# Designing an antibody Fv against 4a-hydroxytetrahydrobiopterin dehydratase

The target is bacterial 4a-hydroxytetrahydrobiopterin dehydratase: MTSLNEKTCIPCQGGFPPLPMDEKIQLKDQLDPRWSFTNDKKRLSLELACDKFNQPMAIANEIAKVADEQWHHPDLFISFGKLKVDLWTHKIDDLVESDFIFASKIDQILKSHKL

The starting Fv has heavy (H:) and light (L:) chains, each numbered sequentially: VH: QVQLQQSDAELVKPGASVKISCKASGYILIKPTMHWVKQKPEQGLEWIGYIDPGDGDTKYNEKFKGKATLTADKSSSTAYMQLNSLTSEDSAVYFCKMFGSSYWGQGTTLTVSS VL: DIVMTQSQKFMSTSLGNRVSVTCKASQNVGVVVAWFQQKPGQSPKTLIYSASERYSGVPDRFTGSGSGTDFTLTINNVQSEDLAEYFCQQAYYIELTFGGGTKLEIK

Backbone model:
Amino acid sequence: MTSLNEKTCIPCQGGFPPLPMDEKIQLKDQLDPRWSFTNDKKRLSLELACDKFNQPMAIANEIAKVADEQWHHPDLFISFGKLKVDLWTHKIDDLVESDFIFASKIDQILKSHKL
Amino acid sequence: QVQLQQSDAELVKPGASVKISCKASGYILIKPTMHWVKQKPEQGLEWIGYIDPGDGDTKYNEKFKGKATLTADKSSSTAYMQLNSLTSEDSAVYFCKMFGSSYWGQGTTLTVSS
Amino acid sequence: DIVMTQSQKFMSTSLGNRVSVTCKASQNVGVVVAWFQQKPGQSPKTLIYSASERYSGVPDRFTGSGSGTDFTLTINNVQSEDLAEYFCQQAYYIELTFGGGTKLEIK
């Protein structure tokens, strides 16, 4: 039996409706609380203080690997001591389930870096 | 709608052990860590620790190491907290809650009485 | 460990007034602060998350503000049902810590 996580949308194909606001809030409540809504709750954003340049770069490389495997690509901003991640489905300029699933995979990466 | 349902109140003798359960139900797509919190009457909230139900990873507040043991049953979406060697200082209400969520269990009252 | 301090343990006010409950973090926690309301015999209820975001179903009279180390919960037009204890919480670190609480009395 396939779990809901394995039935993710394919947002790059377009045509999927955005999640209702109550579902966005319910899924956000299941993420690391450092995720925030931005752009009128049409995007997820994470900003982290990191150690020097190597730590944010290492995390970004792990995110990139997952992004290619899942065919779901966030925007990443890296600077000295900082990582910023923005997630949304570009074709609809809004959020679907796969955006939240991807954010949860980032949460696991952060946990492995003790962040 | 997500719900966290905890097991019923317990009345136990000093020296005993208890196991409190917290069952998650509803629209749960992402399986967040489950946290446990202690509240004594007229006192604040005290974090005990968490368990990640996906891989069994745990972390404890140093004050509760040896006192609390956190486990989870993946198949039933249930987290457990066992409290050992109970004393009157363990009498409290115990809550489960999700890490990034506003969802709290209803609380389980533990009374340790001789 | 991050210490969350609510310096006022008790506050007293009248219906319709405005009150502010403060919370100070011992270290920078960004905006990762929640506010809870707890009535006797009940579990905590989330009012505010991410320092300033109202949770679903929370009246507009509850507002949150602050970032870094200084946070405020403001209750405008206090109602009789606002008689409760209010706690802040940081979750910037997974080791959750809570403020000591502020009990609101309504005269």

All complexes are computed models, and the binding outcomes drawn from them are predictions rather than measurements.

## The heavy-chain loops around target Gln30

The first trial changes H:Pro32 to His, which is strongly disfavored by the calculation. The proline, in CDR-H1, rests against target Gln30, whereas the variant cannot be placed reliably. Proline's compact ring may help shape this loop.

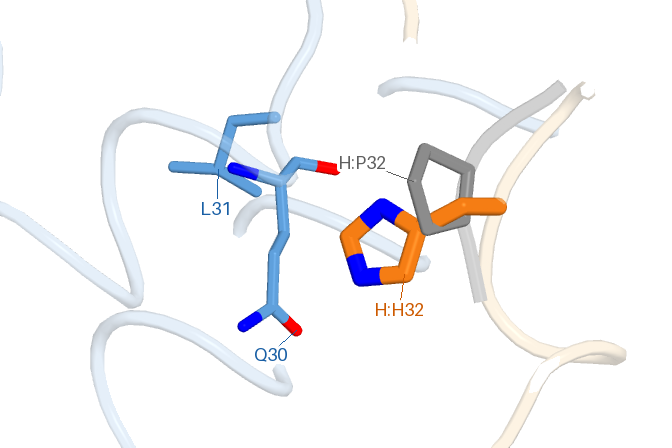
H:Pro32 to His is overlaid on the earlier pose near target Gln30 and Leu31, with the old side chain gray, the new one orange and target residues blue. The close-ups each come from a single predicted structure, whose polar contacts are dashed; the text follows the consensus of the predictions, so the two can differ.

Changing H:Pro32 to Arg and L:Ser50 to Arg is predicted to impair binding severely. The CDR-L2 serine only grazes target Lys28, Pro33 and Trp35, and no dependable pose emerges with the arginines. Both replacements of H:Pro32 suggest little tolerance for bulk, although the light-chain change may contribute here.

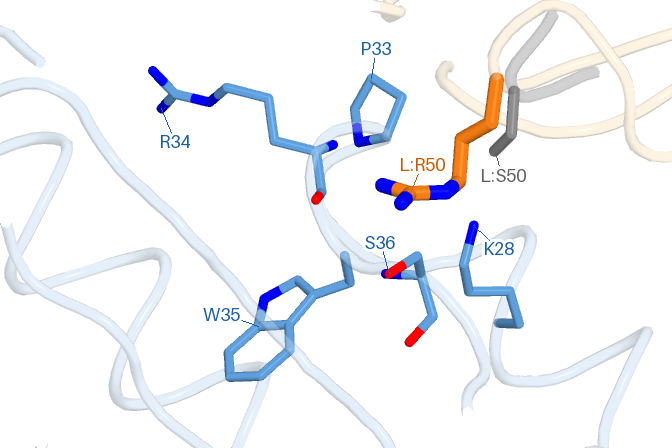
L:Ser50 to Arg is overlaid on the earlier pose near target Lys28, Pro33 and Trp35.

H:Phe99 to Gln, in CDR-H3, is favored by the calculation and becomes the current lead. Phenylalanine lies against target Asp32 and Pro33; glutamine instead contacts target Gln30 and Leu31 and hydrogen-bonds to their backbone. Neighboring H:Gly100 gains a main-chain hydrogen bond with target Asp29. The amide probably satisfies exposed backbone groups that a phenyl ring cannot.

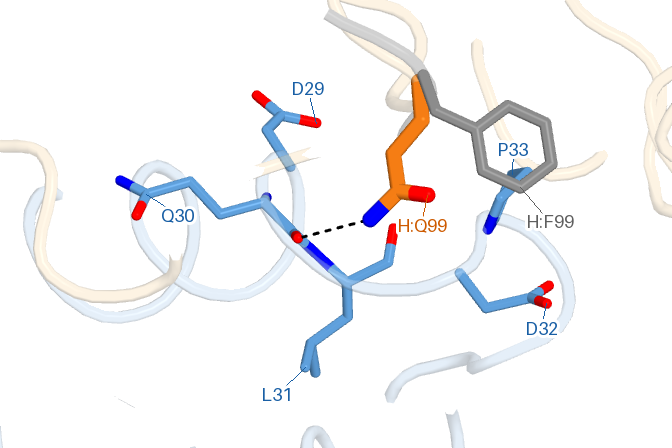
H:Phe99 to Gln is shown beside target Asp29 through Pro33.

Adding H:Lys31 to Asn and H:Ser102 to Tyr is predicted to improve binding, and both are carried forward. The asparagine trades a marginal contact with target Met1 for one with Ser3. The tyrosine stays against target Asp29, with a backbone hydrogen bond replacing serine's side-chain bond, and H:Val2 gains contact with target Gln26. Neither change can be credited alone.

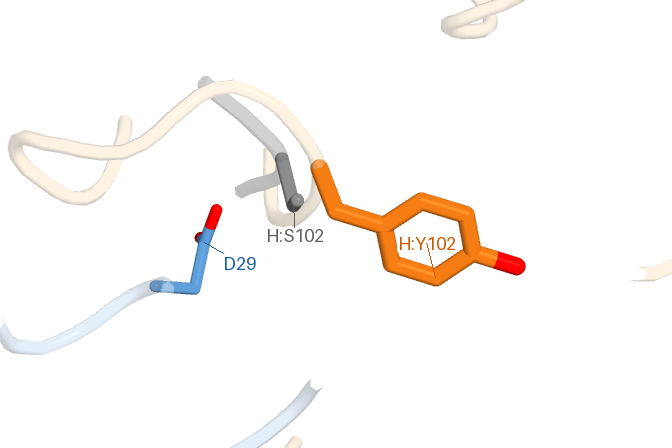
H:Ser102 to Tyr is shown with target Asp29.

The next trial combines H:Tyr27 to Trp, H:Ile30 to Val, H:Pro32 to Ala and L:Tyr55 to Val, and is far inferior by the score. In the current lead, H:Tyr27 lies along target Glu23, Gln26 and Leu27 and hydrogen-bonds to Glu97. All three heavy-chain residues engage target Gln30, while L:Tyr55 meets target Ile25. The variant has no reliable pose, perhaps because so much of CDR-H1 is reshaped.

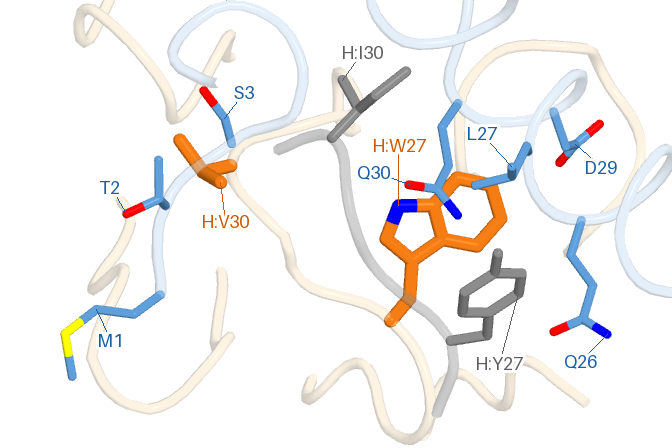
H:Ile30 to Val and H:Tyr27 to Trp are overlaid on the earlier pose near target Gln26, Leu27 and Gln30.

The calculation also strongly disfavors H:Ile30 to Thr with H:Gln99 to His. Threonine hydrogen-bonds to target Gln30 and reaches Asn5, but gives up isoleucine's packing against Gln30, Leu31 and Ser104. Histidine contacts target Pro33 without glutamine's bonds to the backbone, and H:Gly100 and H:Tyr102 lose their hydrogen bonds to target Asp29. Either loop could account for the decline.

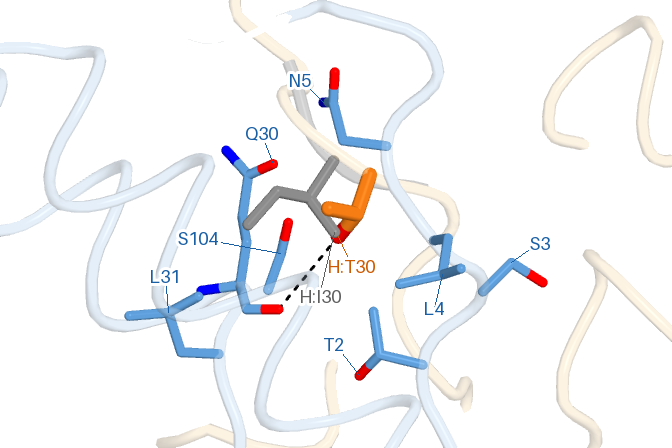
H:Ile30 to Thr is shown among target Asn5, Gln30, Leu31 and Ser104.

## The light-chain framework

L:Tyr49 to Phe leaves predicted binding essentially unchanged and is not retained. Both rings lie against target Phe37, so the hydroxyl appears dispensable.

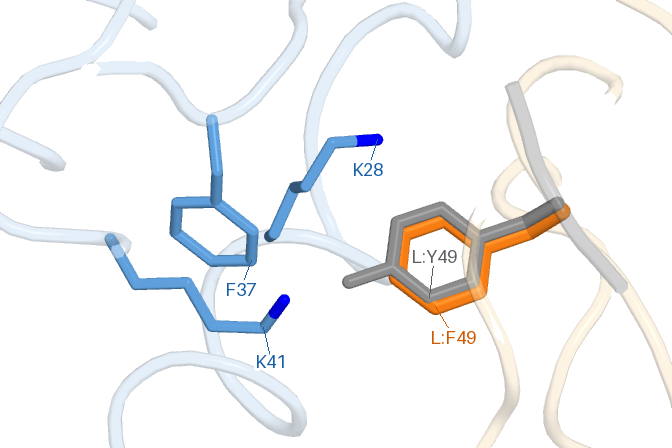
L:Tyr49 to Phe is shown with target Lys28, Phe37 and Lys41.

## CDR-H2 and the surrounding loops

H:Ile30 to His with H:Asp52 to Thr is predicted to impair binding greatly. Histidine only brushes target Ser104, losing isoleucine's contacts with Gln30 and Leu31. In CDR-H2, threonine reduces a salt bridge with target Lys111 to a hydrogen bond. New contacts, from H:Leu29 to target Phe100 and H:Thr33 to target Lys111, apparently fail to compensate.

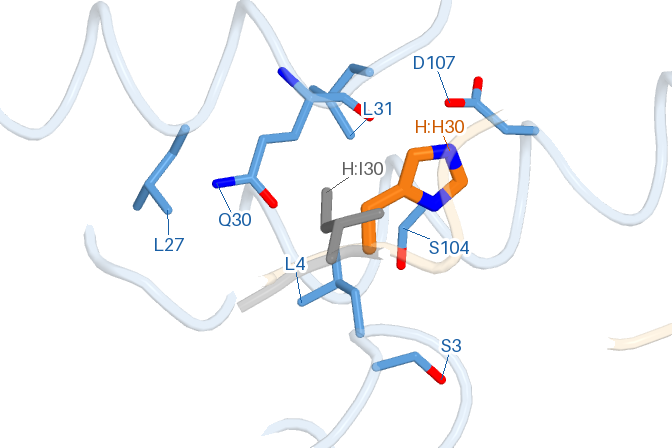
H:Ile30 to His is shown among target Gln30, Leu31 and Ser104.

On its own, H:Asp52 to Asn is far inferior by the score. Asparagine is similar in size but uncharged, and no stable contact replaces the salt bridge. Farther away, H:Leu29 and H:Gln99 lose hydrogen bonds to target Gln30. The charge pair with target Lys111 therefore seems to help position the heavy chain as a whole.

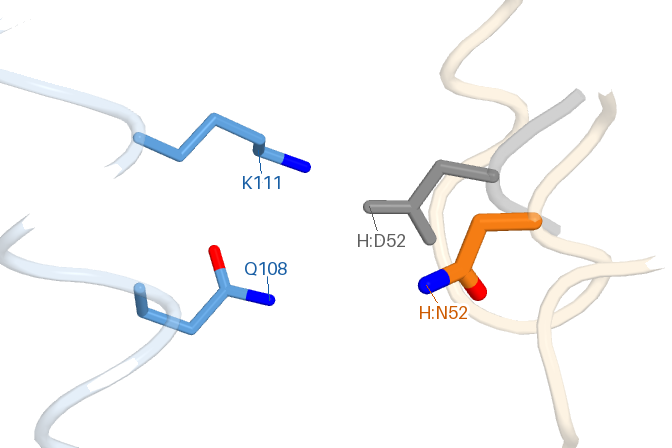
H:Asp52 to Asn is shown with target Gln108 and Lys111.

Together, H:Leu29 to Arg, H:Asp57 to Met, H:Tyr103 to Trp and L:Tyr55 to Glu are heavily disfavored by the calculation. Charges replace leucine against target Leu4, Leu27 and Glu97, and tyrosine against target Ile25. Methionine cannot keep aspartate's salt bridge to target Lys111, and tryptophan enlarges a ring beside target Gln26 and Asp29. Without a trustworthy pose, the cause remains unresolved.

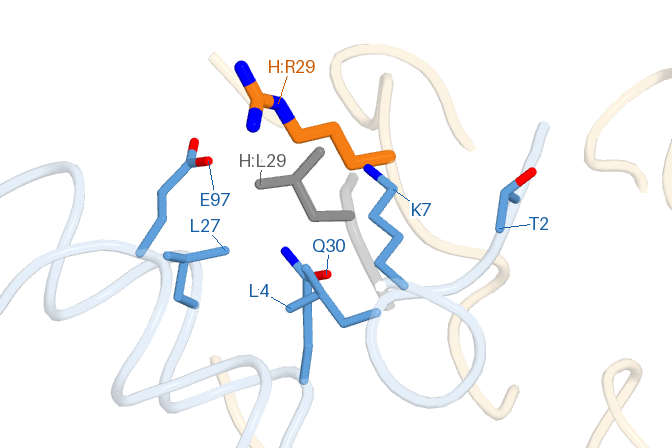
H:Leu29 to Arg is overlaid on the earlier pose near target Leu4, Leu27 and Glu97.

A trial of H:Asp55 to Leu, H:Gln99 to Trp, H:Gly100 to Pro and H:Ser101 to Val is predicted to impair binding sharply. No convincing complex results. The changes remove another salt-bridge partner of target Lys111 and rebuild the segment that hydrogen-bonds to target Asp29 through Leu31. Proline, rigid and lacking a backbone NH, may suit that segment poorly.

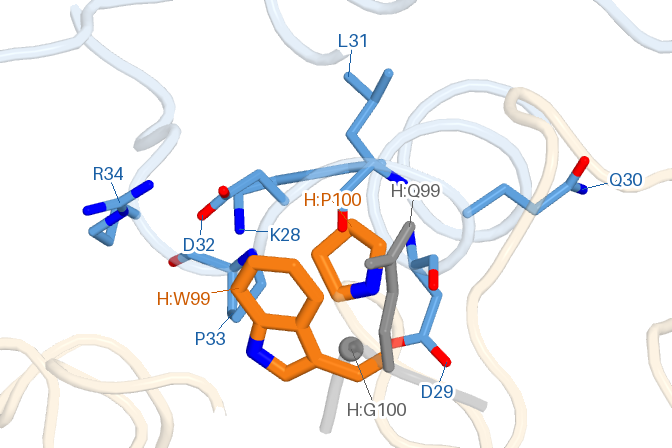
H:Gln99 to Trp and H:Gly100 to Pro are overlaid on the earlier pose near target Asp29 through Pro33.

H:Asp52 to Tyr is far inferior to the current lead by the score. The carboxylate facing target Lys111 is gone, and the binder's placement becomes uncertain. Bulk may contribute, but loss of charge is what tyrosine, threonine and asparagine share.

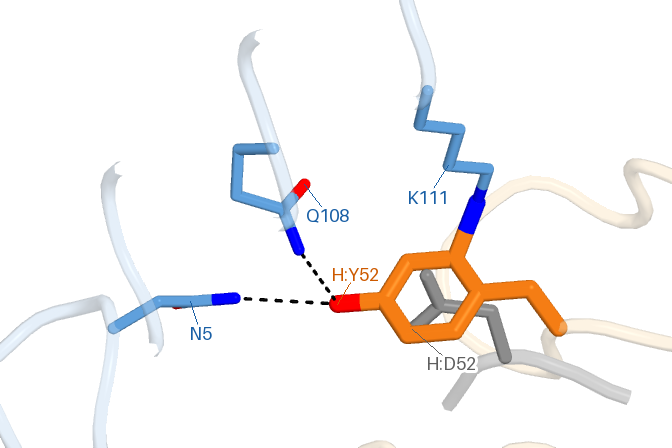
H:Asp52 to Tyr is overlaid on the earlier pose near target Asn5, Gln108 and Lys111.

The calculation strongly disfavors H:Tyr27 to Glu paired with H:Tyr103 to Trp. Glutamate keeps only the backbone hydrogen bond to target Gln30, and its charge probably sits badly near target Glu23 and Glu97. Tryptophan loses tyrosine's contacts with target Gln26 and Asp29, while H:Gln99 disengages from target Gln30.

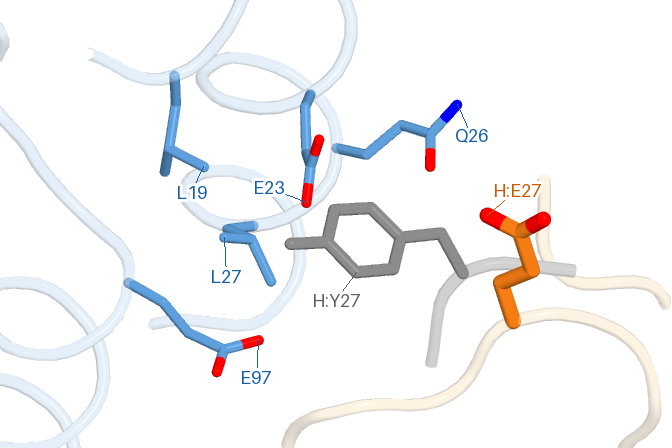
H:Tyr27 to Glu is shown among target Glu23, Gln26, Leu27 and Glu97.

## CDR-L3 and the wider interface

H:Asp55 to Gln with L:Tyr92 to Gln is predicted to impair binding markedly. L:Gln92 still contacts target Arg34, but H:Gln55 exchanges the salt bridge to target Lys111 for a glancing contact with Gln108. The binder shifts, and H:Asp57 also loses that lysine, suggesting that the aspartates work as a group.

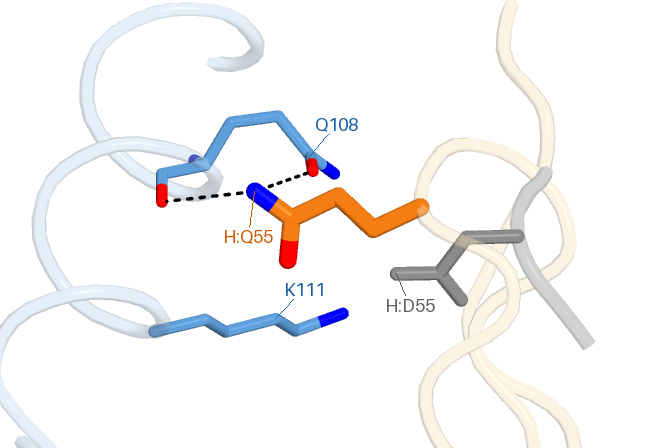
H:Asp55 to Gln is shown with target Gln108 and Lys111.

L:Ala91 to Tyr is strongly disfavored by the calculation. Alanine's methyl group sits against target Pro33, and the variant finds no reliable pose. There is probably too little room for a ring.

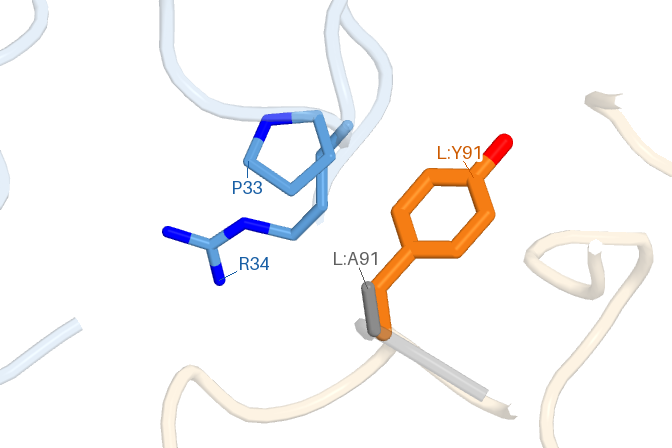
L:Ala91 to Tyr is overlaid on the earlier pose beside target Pro33 and Arg34.

The combination of H:Tyr102 to Gly, L:Val31 to Asn, L:Glu53 to Asp and L:Ile94 to Arg is superior by the score and becomes the current lead. Where isoleucine has no lasting contact, arginine forms a salt bridge with target Asp32, lies against Lys111 and hydrogen-bonds to the Leu115 backbone, despite the like charge of nearby target Arg34. H:Asp52 gains a hydrogen bond to target Gln108, L:Tyr92 reaches target Leu48, and L:Asn31 newly skims target Ser36.

Meanwhile, H:Gly102 nearly releases target Asp29, and L:Asp53 loses glutamate's salt bridge to target Lys41. Arginine's reach and charge plausibly outweigh these losses, although no trial isolates it.

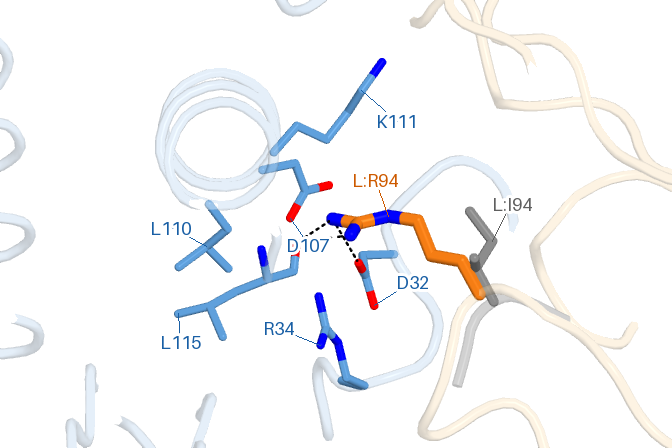
L:Ile94 to Arg is shown among target Asp32, Arg34, Lys111 and Leu115.

H:Leu29 to Pro, H:Ser101 to Val, L:Tyr55 to His and L:Tyr92 to Phe are together about neutral by the score and are not adopted. Proline keeps only leucine's contact with target Leu27, and valine loses the backbone hydrogen bond to target Asp29. Phenylalanine gives up target Leu48 and a bond to the Ala49 backbone, scarcely reaching Arg34. Histidine preserves tyrosine's contacts with target Ile25 and Asp29. The contacts do not explain why these losses cost so little.

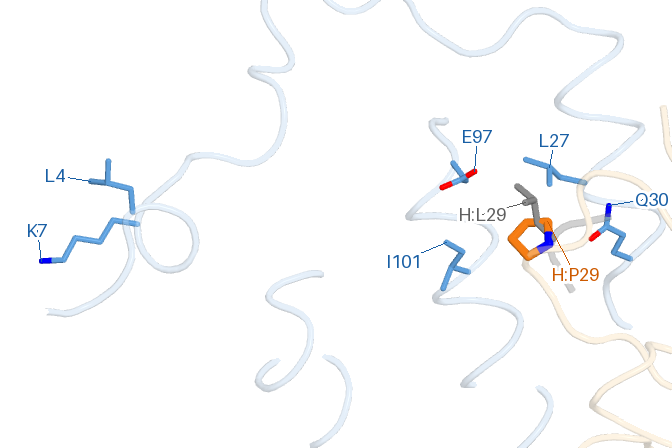
H:Leu29 to Pro is shown among target Leu4, Leu27, Gln30 and Glu97.

## The interface as a whole

The best design, far superior to the start by the score, carries H:Asn31, H:Gln99, H:Gly102, L:Asn31, L:Asp53 and L:Arg94: VH: QVQLQQSDAELVKPGASVKISCKASGYILINPTMHWVKQKPEQGLEWIGYIDPGDGDTKYNEKFKGKATLTADKSSSTAYMQLNSLTSEDSAVYFCKMQGSGYWGQGTTLTVSS VL: DIVMTQSQKFMSTSLGNRVSVTCKASQNVGNVVAWFQQKPGQSPKTLIYSASDRYSGVPDRFTGSGSGTDFTLTINNVQSEDLAEYFCQQAYYRELTFGGGTKLEIK

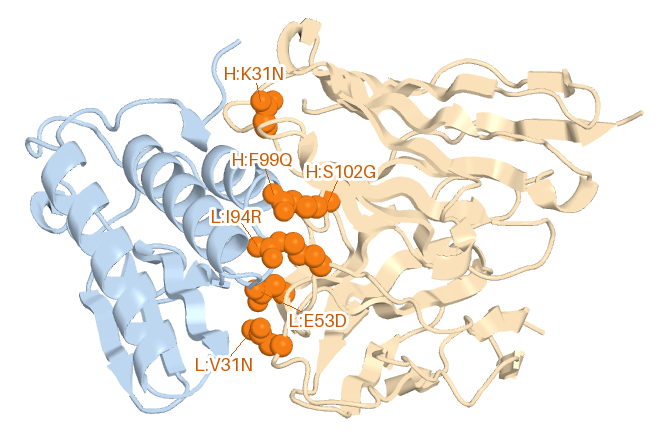
The final complex shows the target in pale blue and the binder in pale orange, with side chains that differ from the start as orange spheres.

The predictions favor a binder that surrounds target Asp29 through Pro33. In CDR-H1, this means a phenolic ring at H:Tyr27, a hydrophobic side chain at H:Ile30 and compact H:Pro32. In CDR-H3, it means an amide at H:Gln99 that, with the main chain of H:Gly100, hydrogen-bonds to the target backbone. Target Lys111 calls for negative charge, most clearly at H:Asp52 and probably at H:Asp55 and H:Asp57. In CDR-L3, the predictions favor small L:Ala91 and, less certainly, long, cationic L:Arg94 facing target Asp32.

They argue against neutralizing the CDR-H2 aspartates, enlarging H:Pro32 or L:Ala91, and replacing H:Gln99 with an aromatic ring. On evidence from combined changes only, they also discourage an acid in place of H:Tyr27 and polar side chains in place of H:Ile30.